The target is a proteasome regulatory protein from Theileria orientalis, or possibly one domain of it: MAEILELDKKRKNIELEMEALIDYLHSDECKNVGLKGALVDNEEFPRDDIDIYAVRKARGRVTCLKNDYDKLTEEIERKLHELHSEYRKNNAV

The starting design, and first lead, is a 67-residue minibinder: SEEEFEREDRRFRRKFDRLWDQLEDARDKLEESEDGEDRELIEEDIDIFEDALDKLKKRYEEFLASN

Structure prediction before any mutation:
Amino acid sequence: MAEILELDKKRKNIELEMEALIDYLHSDECKNVGLKGALVDNEEFPRDDIDIYAVRKARGRVTCLKNDYDKLTEEIERKLHELHSEYRKNNAV
Amino acid sequence: SEEEFEREDRRFRRKFDRLWDQLEDARDKLEESEDGEDRELIEEDIDIFEDALDKLKKRYEEFLASN
């Protein structure tokens, strides 16, 4: 039980970081480019009105955090099944 | 016209200047970076800006050839 609560705490911290990065990507500094806005102009040249490095770094971090979130979700679900299974064994006898 | 040529030539030169500034900034970031993952991201930016400069050079050569 304590292991599941600790994993959930890590998952909630990941959510907080993702929210902060998404807020940054929707800020005035980033011209509200978000996760999916174009990094090129109408002629398909790199934009010069935003910091492309900072935006790509933030987007990449969000992708990594999403993957970590999903891994933690799978681990939590697996541990919940184990806990339920052990409860049934201990009480079936 | 001569005015149209000069206006378009200045437009190309401004794009070159902006791309060179972005490339120089990325190269400066790379020299200052110590984190391997950050360096890889910066190297991708450098490739993007170098490819954009090559594309702009080709378009400029086509512009000169057509005028």

The site combines an acidic target loop, L39 to D48, which presents the nonpolar F45 and P46, with a helical stretch bearing I52, Y53, R56 and K57. Binder helix 1 mainly meets the loop, while helix 2 spans both parts. All structures and effects on binding here are computed predictions, not measurements.

The first step is E44L+F49Y, on helix 2. Binder E44 forms a salt bridge with target R56, and F49 rests against target P46 and I52. Relative to the current lead, the pair is predicted to disfavor complex formation. No reliable pose emerges, so the cost could lie in the lost charge, a hydroxyl added to a nonpolar contact, or both.

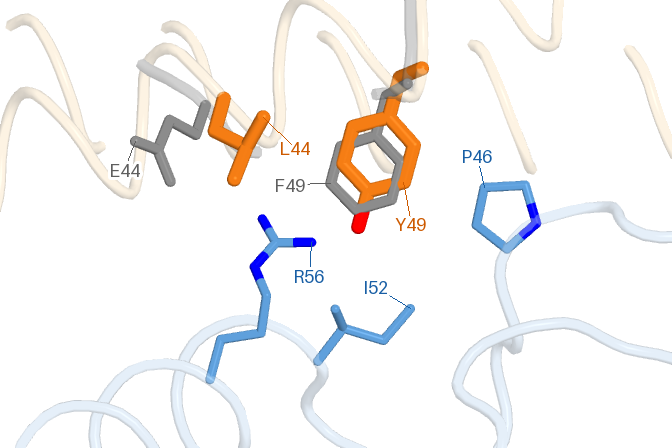
E44L+F49Y near target P46, I52 and R56, with old side chains gray, new ones orange and target residues blue. These views use one predicted model apiece and draw its polar contacts as dashes; some don't hold up in repeat predictions, and the text doesn't count them.

K15W replaces a helix 1 lysine that pairs with target D41 and E43 and touches F45. Given this edit, the model would expect greatly diminished binding. The binder's placement becomes uncertain, plausibly because a bulky, neutral ring cannot complement the loop's acids.

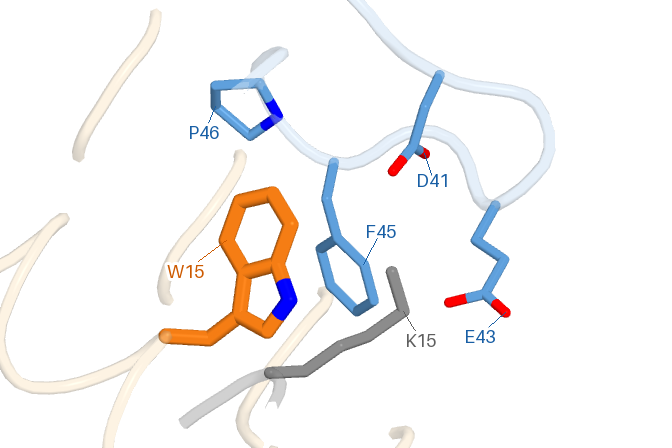
K15W beside target D41, E43, F45 and P46.

R18A+Q22L changes two helix 1 residues lying against target D48: R18 forms a salt bridge with it, and Q22 also hydrogen-bonds to the target's R47 backbone. It would seem that the pair leaves predicted affinity much lower. There is no dependable structure, but neither replacement can make those polar bonds, which may explain the drop.

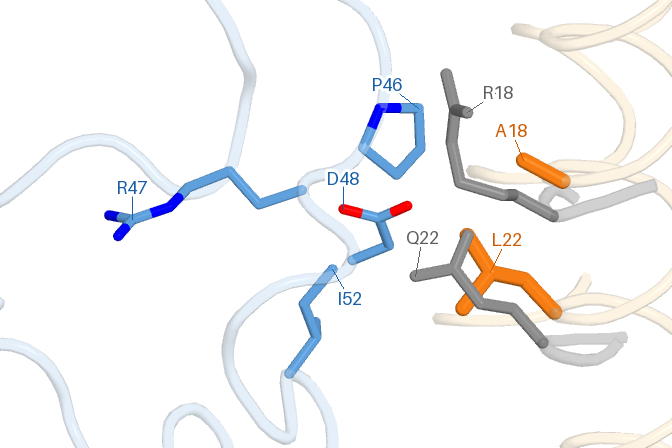
R18A+Q22L with target P46, R47, D48 and I52.

L41A shortens a helix 2 leucine nestled among target Y53, R56 and K57. Summary for L41A: a large predicted setback. The complex has no convincing arrangement; alanine is probably too small to cover the tyrosine ring and the aliphatic stems of the two basic residues.

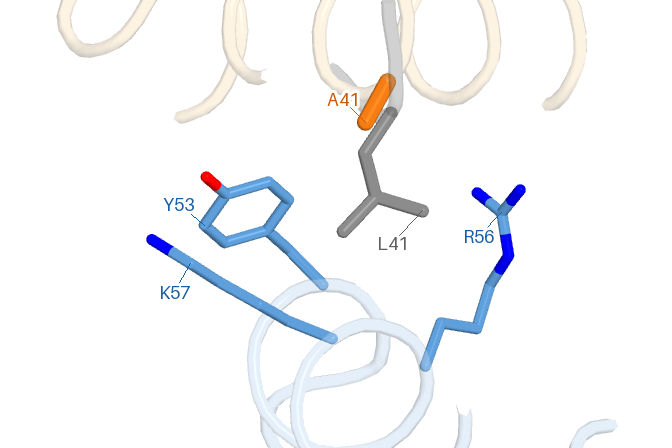
L41A facing target Y53, R56 and K57.

D45Q+F49L+A52M alters helix 2, where D45 pairs with target R56, F49 contacts target P46 and I52, and A52 also meets P46. Relative to the current lead, these edits are predicted to strongly disfavor complex formation. Without a trustworthy pose, lost charge, lost aromatic surface and crowding all remain possible causes.

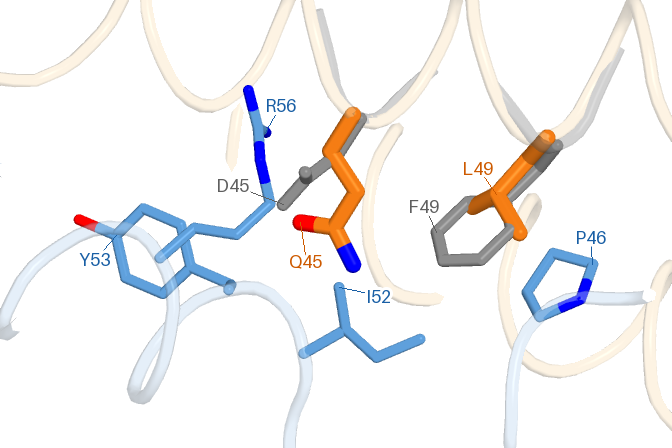
D45Q and F49L, laid onto the earlier design's pose, with target P46, I52, Y53 and R56.

I48M replaces a helix 2 isoleucine that only grazes target P46 and R56. Given this edit, the model would expect improved binding, and the variant becomes the current lead. M48 settles against target P46 and I52, suggesting that a longer, flexible side chain reaches nonpolar surface that the branched isoleucine cannot.

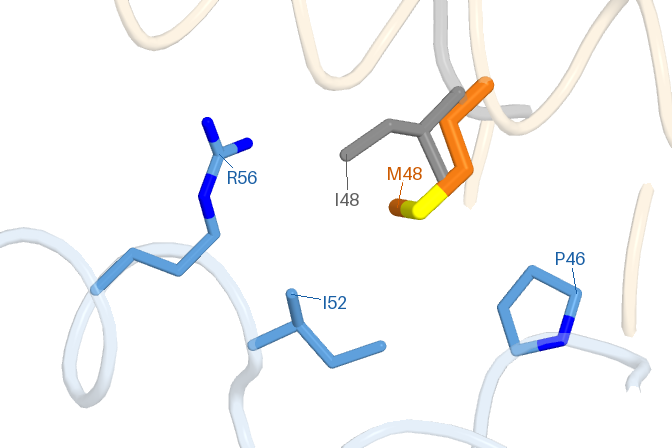
I48M near target P46, I52 and R56.

K55E reverses the charge of a helix 2 residue that leans on target F45. It would seem that K55E leaves predicted affinity about where it was, and it is not kept. Glutamate still touches F45, so this contact probably relies on the side chain's carbon stem more than its charge.

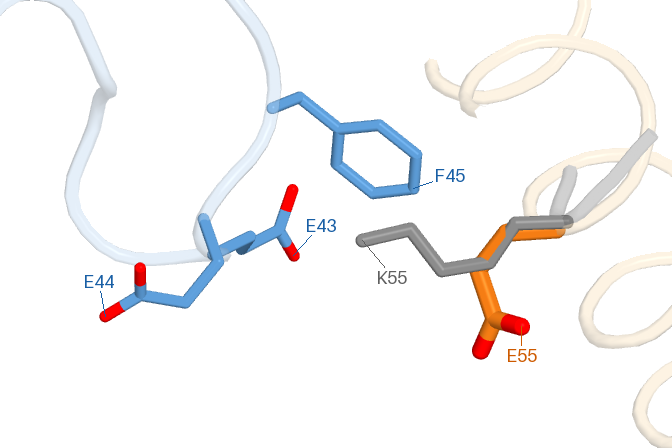
K55E beside target E43, E44 and F45.

R18H+L41I changes the arginine paired with target D48 and the leucine against target Y53, R56 and K57. Summary for the pair: a large predicted setback. I41 retains those neighbors, while H18 touches D48 without a salt bridge. Binder K15 also loses target D41, and Q22 loses target R47 and D48. A weakened polar network on helix 1 is the likely cause, though neither edit is tested alone.

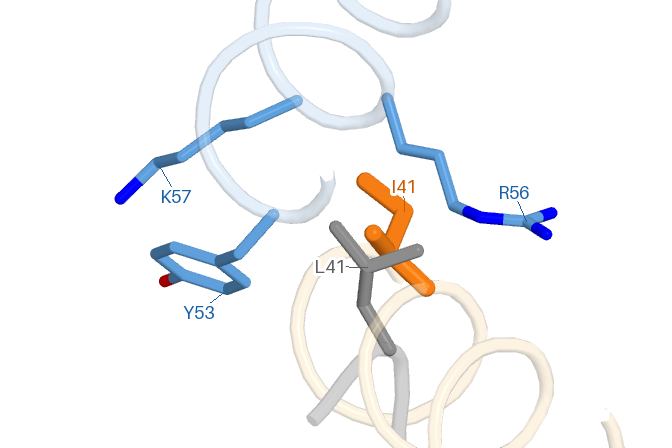
L41I among target Y53, R56 and K57.

K29E+M48E+K55G edits both helices: K29 touches target Y53, M48 covers target P46 and I52, and K55 meets target F45. Relative to the current lead, the combination is predicted to strongly disfavor complex formation. No clear binding mode remains. A carboxylate on the nonpolar patch could be costly, as could removing the side chain at binder position 55.

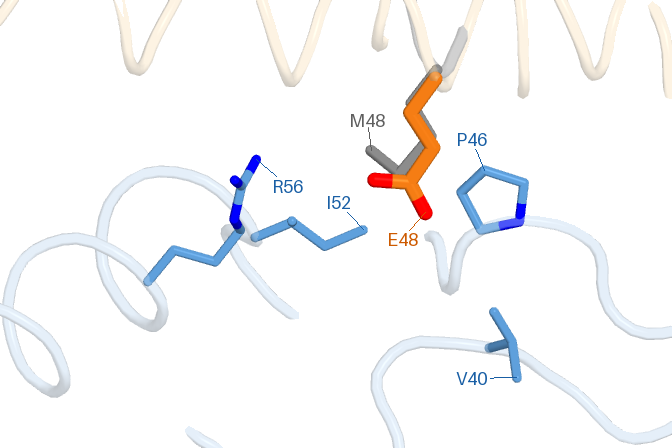
M48E, laid onto the earlier design's pose, with target V40, P46, I52 and R56.

A52I enlarges a helix 2 alanine lying against target F45 and P46. Given this edit, the model would expect sharply diminished binding. The isoleucine keeps both contacts, and binder K29 gains a salt bridge to target D51, but binder K15, Q22 and M48 part from target D41, D48 and I52, respectively. The added bulk probably shifts the binder on the loop.

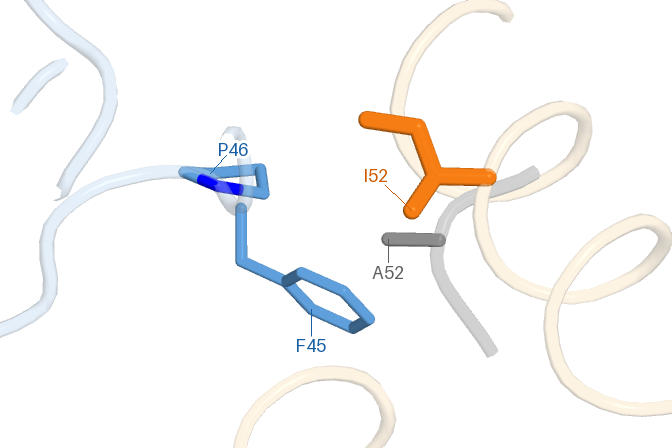
A52I against target F45 and P46.

K29M+K55L makes nonpolar the two lysines touching target Y53 and F45, respectively. It would seem that the pair leaves predicted affinity far lower. Both ring contacts persist, but binder R59 trades target F45 for a salt bridge with target E44, Q22 leaves target D48, and L41 leaves target R56. These shifts do not clearly explain so large a drop.

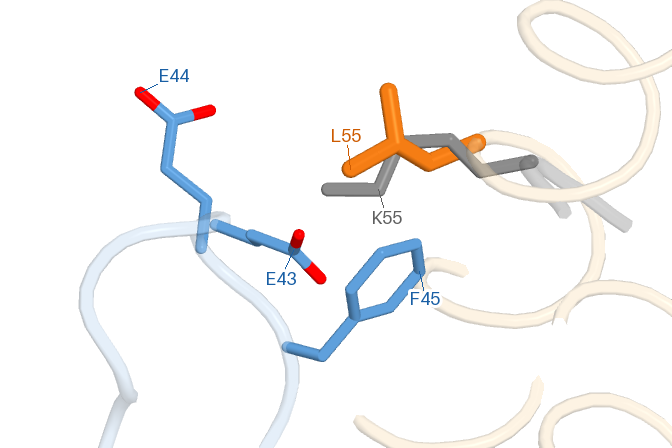
K55L near target E43, E44 and F45.

L41I+A52G changes the leucine against target Y53, R56 and K57 and the alanine against target F45 and P46. Summary for the pair: a predicted improvement, and both edits enter the current lead. I41 keeps the same partners, and G52 scarcely brushes the loop. Binder M48 now reaches target L39, although L19 and Q22 lose their packing with target F45 and D48. Removing the methyl may let the loop settle differently, consistent with the cost of A52I, but the credit cannot be divided.

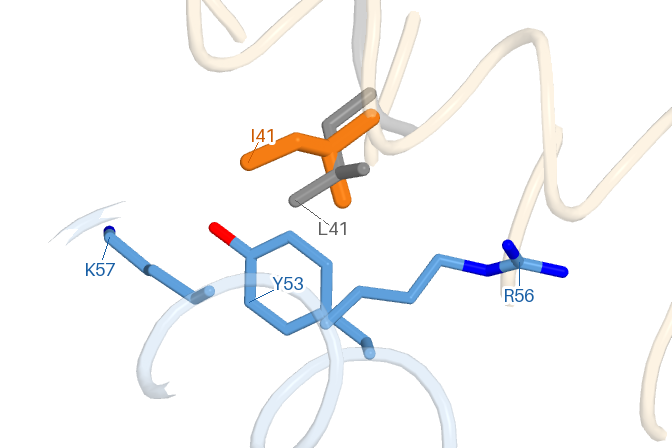
L41I alongside target Y53, R56 and K57.

K29L+M48I+K55E replaces the lysines on target Y53 and F45 and the methionine spanning target L39, P46 and I52. Relative to the current lead, this step is predicted to strongly disfavor complex formation. It yields no credible pose. Since K55E alone is neutral earlier, suspicion falls on the reversal of I48M and the loss of K29.

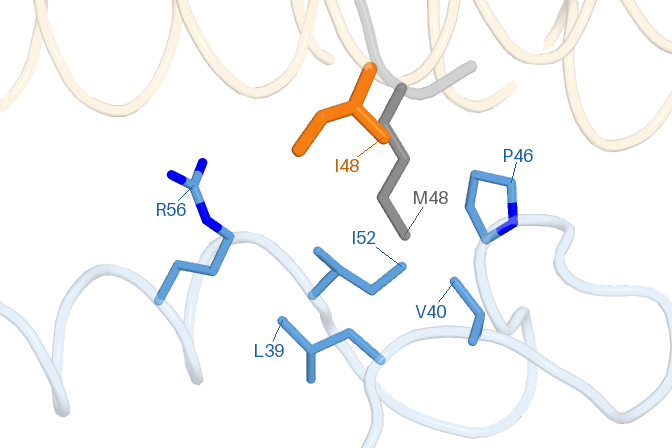
M48I with target L39, V40, P46, I52 and R56.

K15R exchanges the lysine that bridges target D41 and E43 and lies on F45. Given this edit, the model would expect essentially unaltered binding, so the current lead stands. Arginine keeps D41 and F45 and gives up E43 for a hydrogen bond to the target's P46 backbone, apparently an even trade.

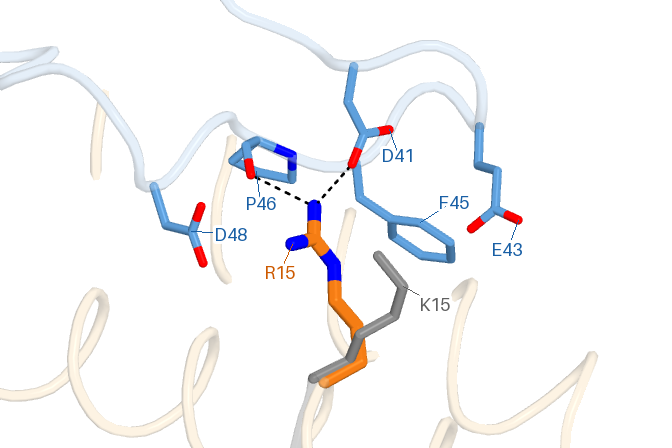
K15R near target D41, E43, F45, P46 and D48.

L56I+R59N changes two late helix 2 residues that touch target F45; R59 also hydrogen-bonds to the target's E43 backbone. It would seem that the pair leaves predicted affinity lower. I56 holds its contact, but N59 hardly reaches F45 and loses the hydrogen bond, while binder K15 loses target E43. Asparagine may simply be too short here.

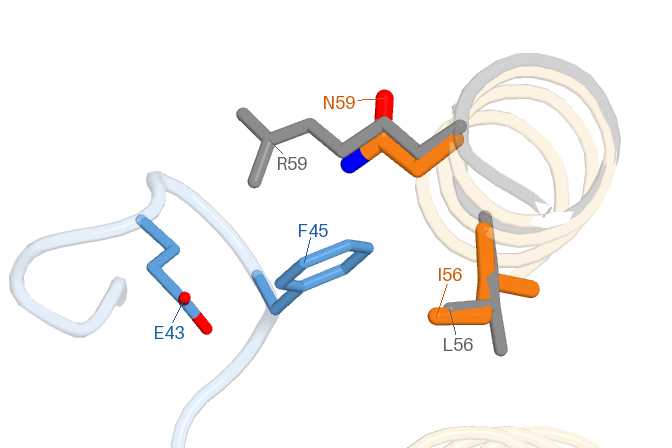
L56I+R59N beside target E43 and F45.

K15R+D21N+L56N changes the lysine at target D41, E43 and F45, a helix 1 aspartate with no consistent target contact, and the leucine on F45. Summary for this step: a predicted improvement, with all three edits kept. R15 contacts E43 and F45, N56 still meets F45, and N21 has no stable partner. Binder R18 gains a salt bridge to target D41 and a hydrogen bond to the P46 backbone. Removing the nearby D21 charge may free R18 to engage the loop, but that edit is never isolated.

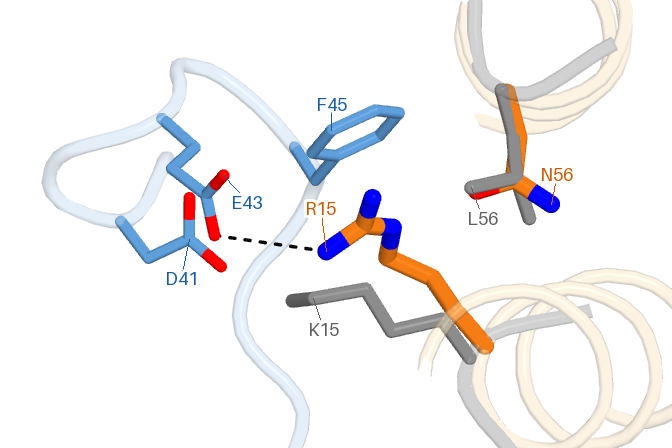
K15R and L56N with target D41, E43 and F45.

The best design overall carries K15R+D21N+L41I+M48 from I48M, together with A52G+L56N, and is predicted to bind far better than the start, with a confidently modelled interface: SEEEFEREDRRFRRRFDRLWNQLEDARDKLEESEDGEDREIIEEDIDMFEDGLDKNKKRYEEFLASN

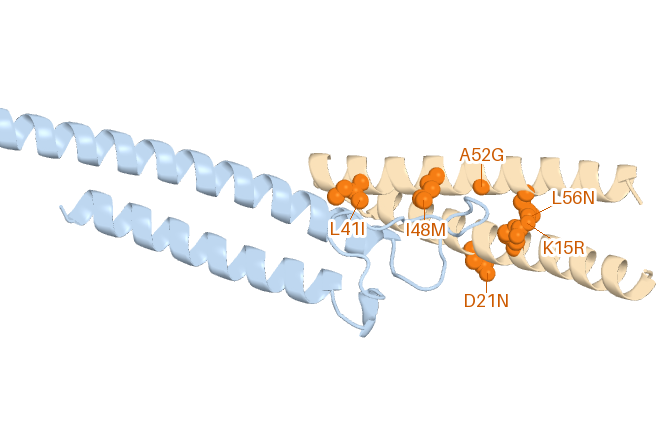
The whole final complex, with the target pale blue, the binder pale orange and side chains that differ from the start as orange spheres.

The predictions favor a binder whose charges complement both parts of the site. On helix 1, that means R11, lysine or arginine at 15, and R18 facing target D41, E43 and D48, with Q22 bonding to the loop backbone. On helix 2, binder D38, E44 and D45 answer target K57 and R56, while R59 reaches target F45 and the E43 backbone. Several of these preferences rest only on contacts or combined edits.

For packing, the predictions favor leucine or isoleucine at binder position 41 against target Y53, methionine at 48 across target L39, P46 and I52, F49 beside it, and alanine or glycine at 52. They argue against bulk at 52, truncation at 41 and tryptophan at 15. Replacing R18, K29 or F49 also calls for caution, since every step that does so fares worse, though always alongside other edits.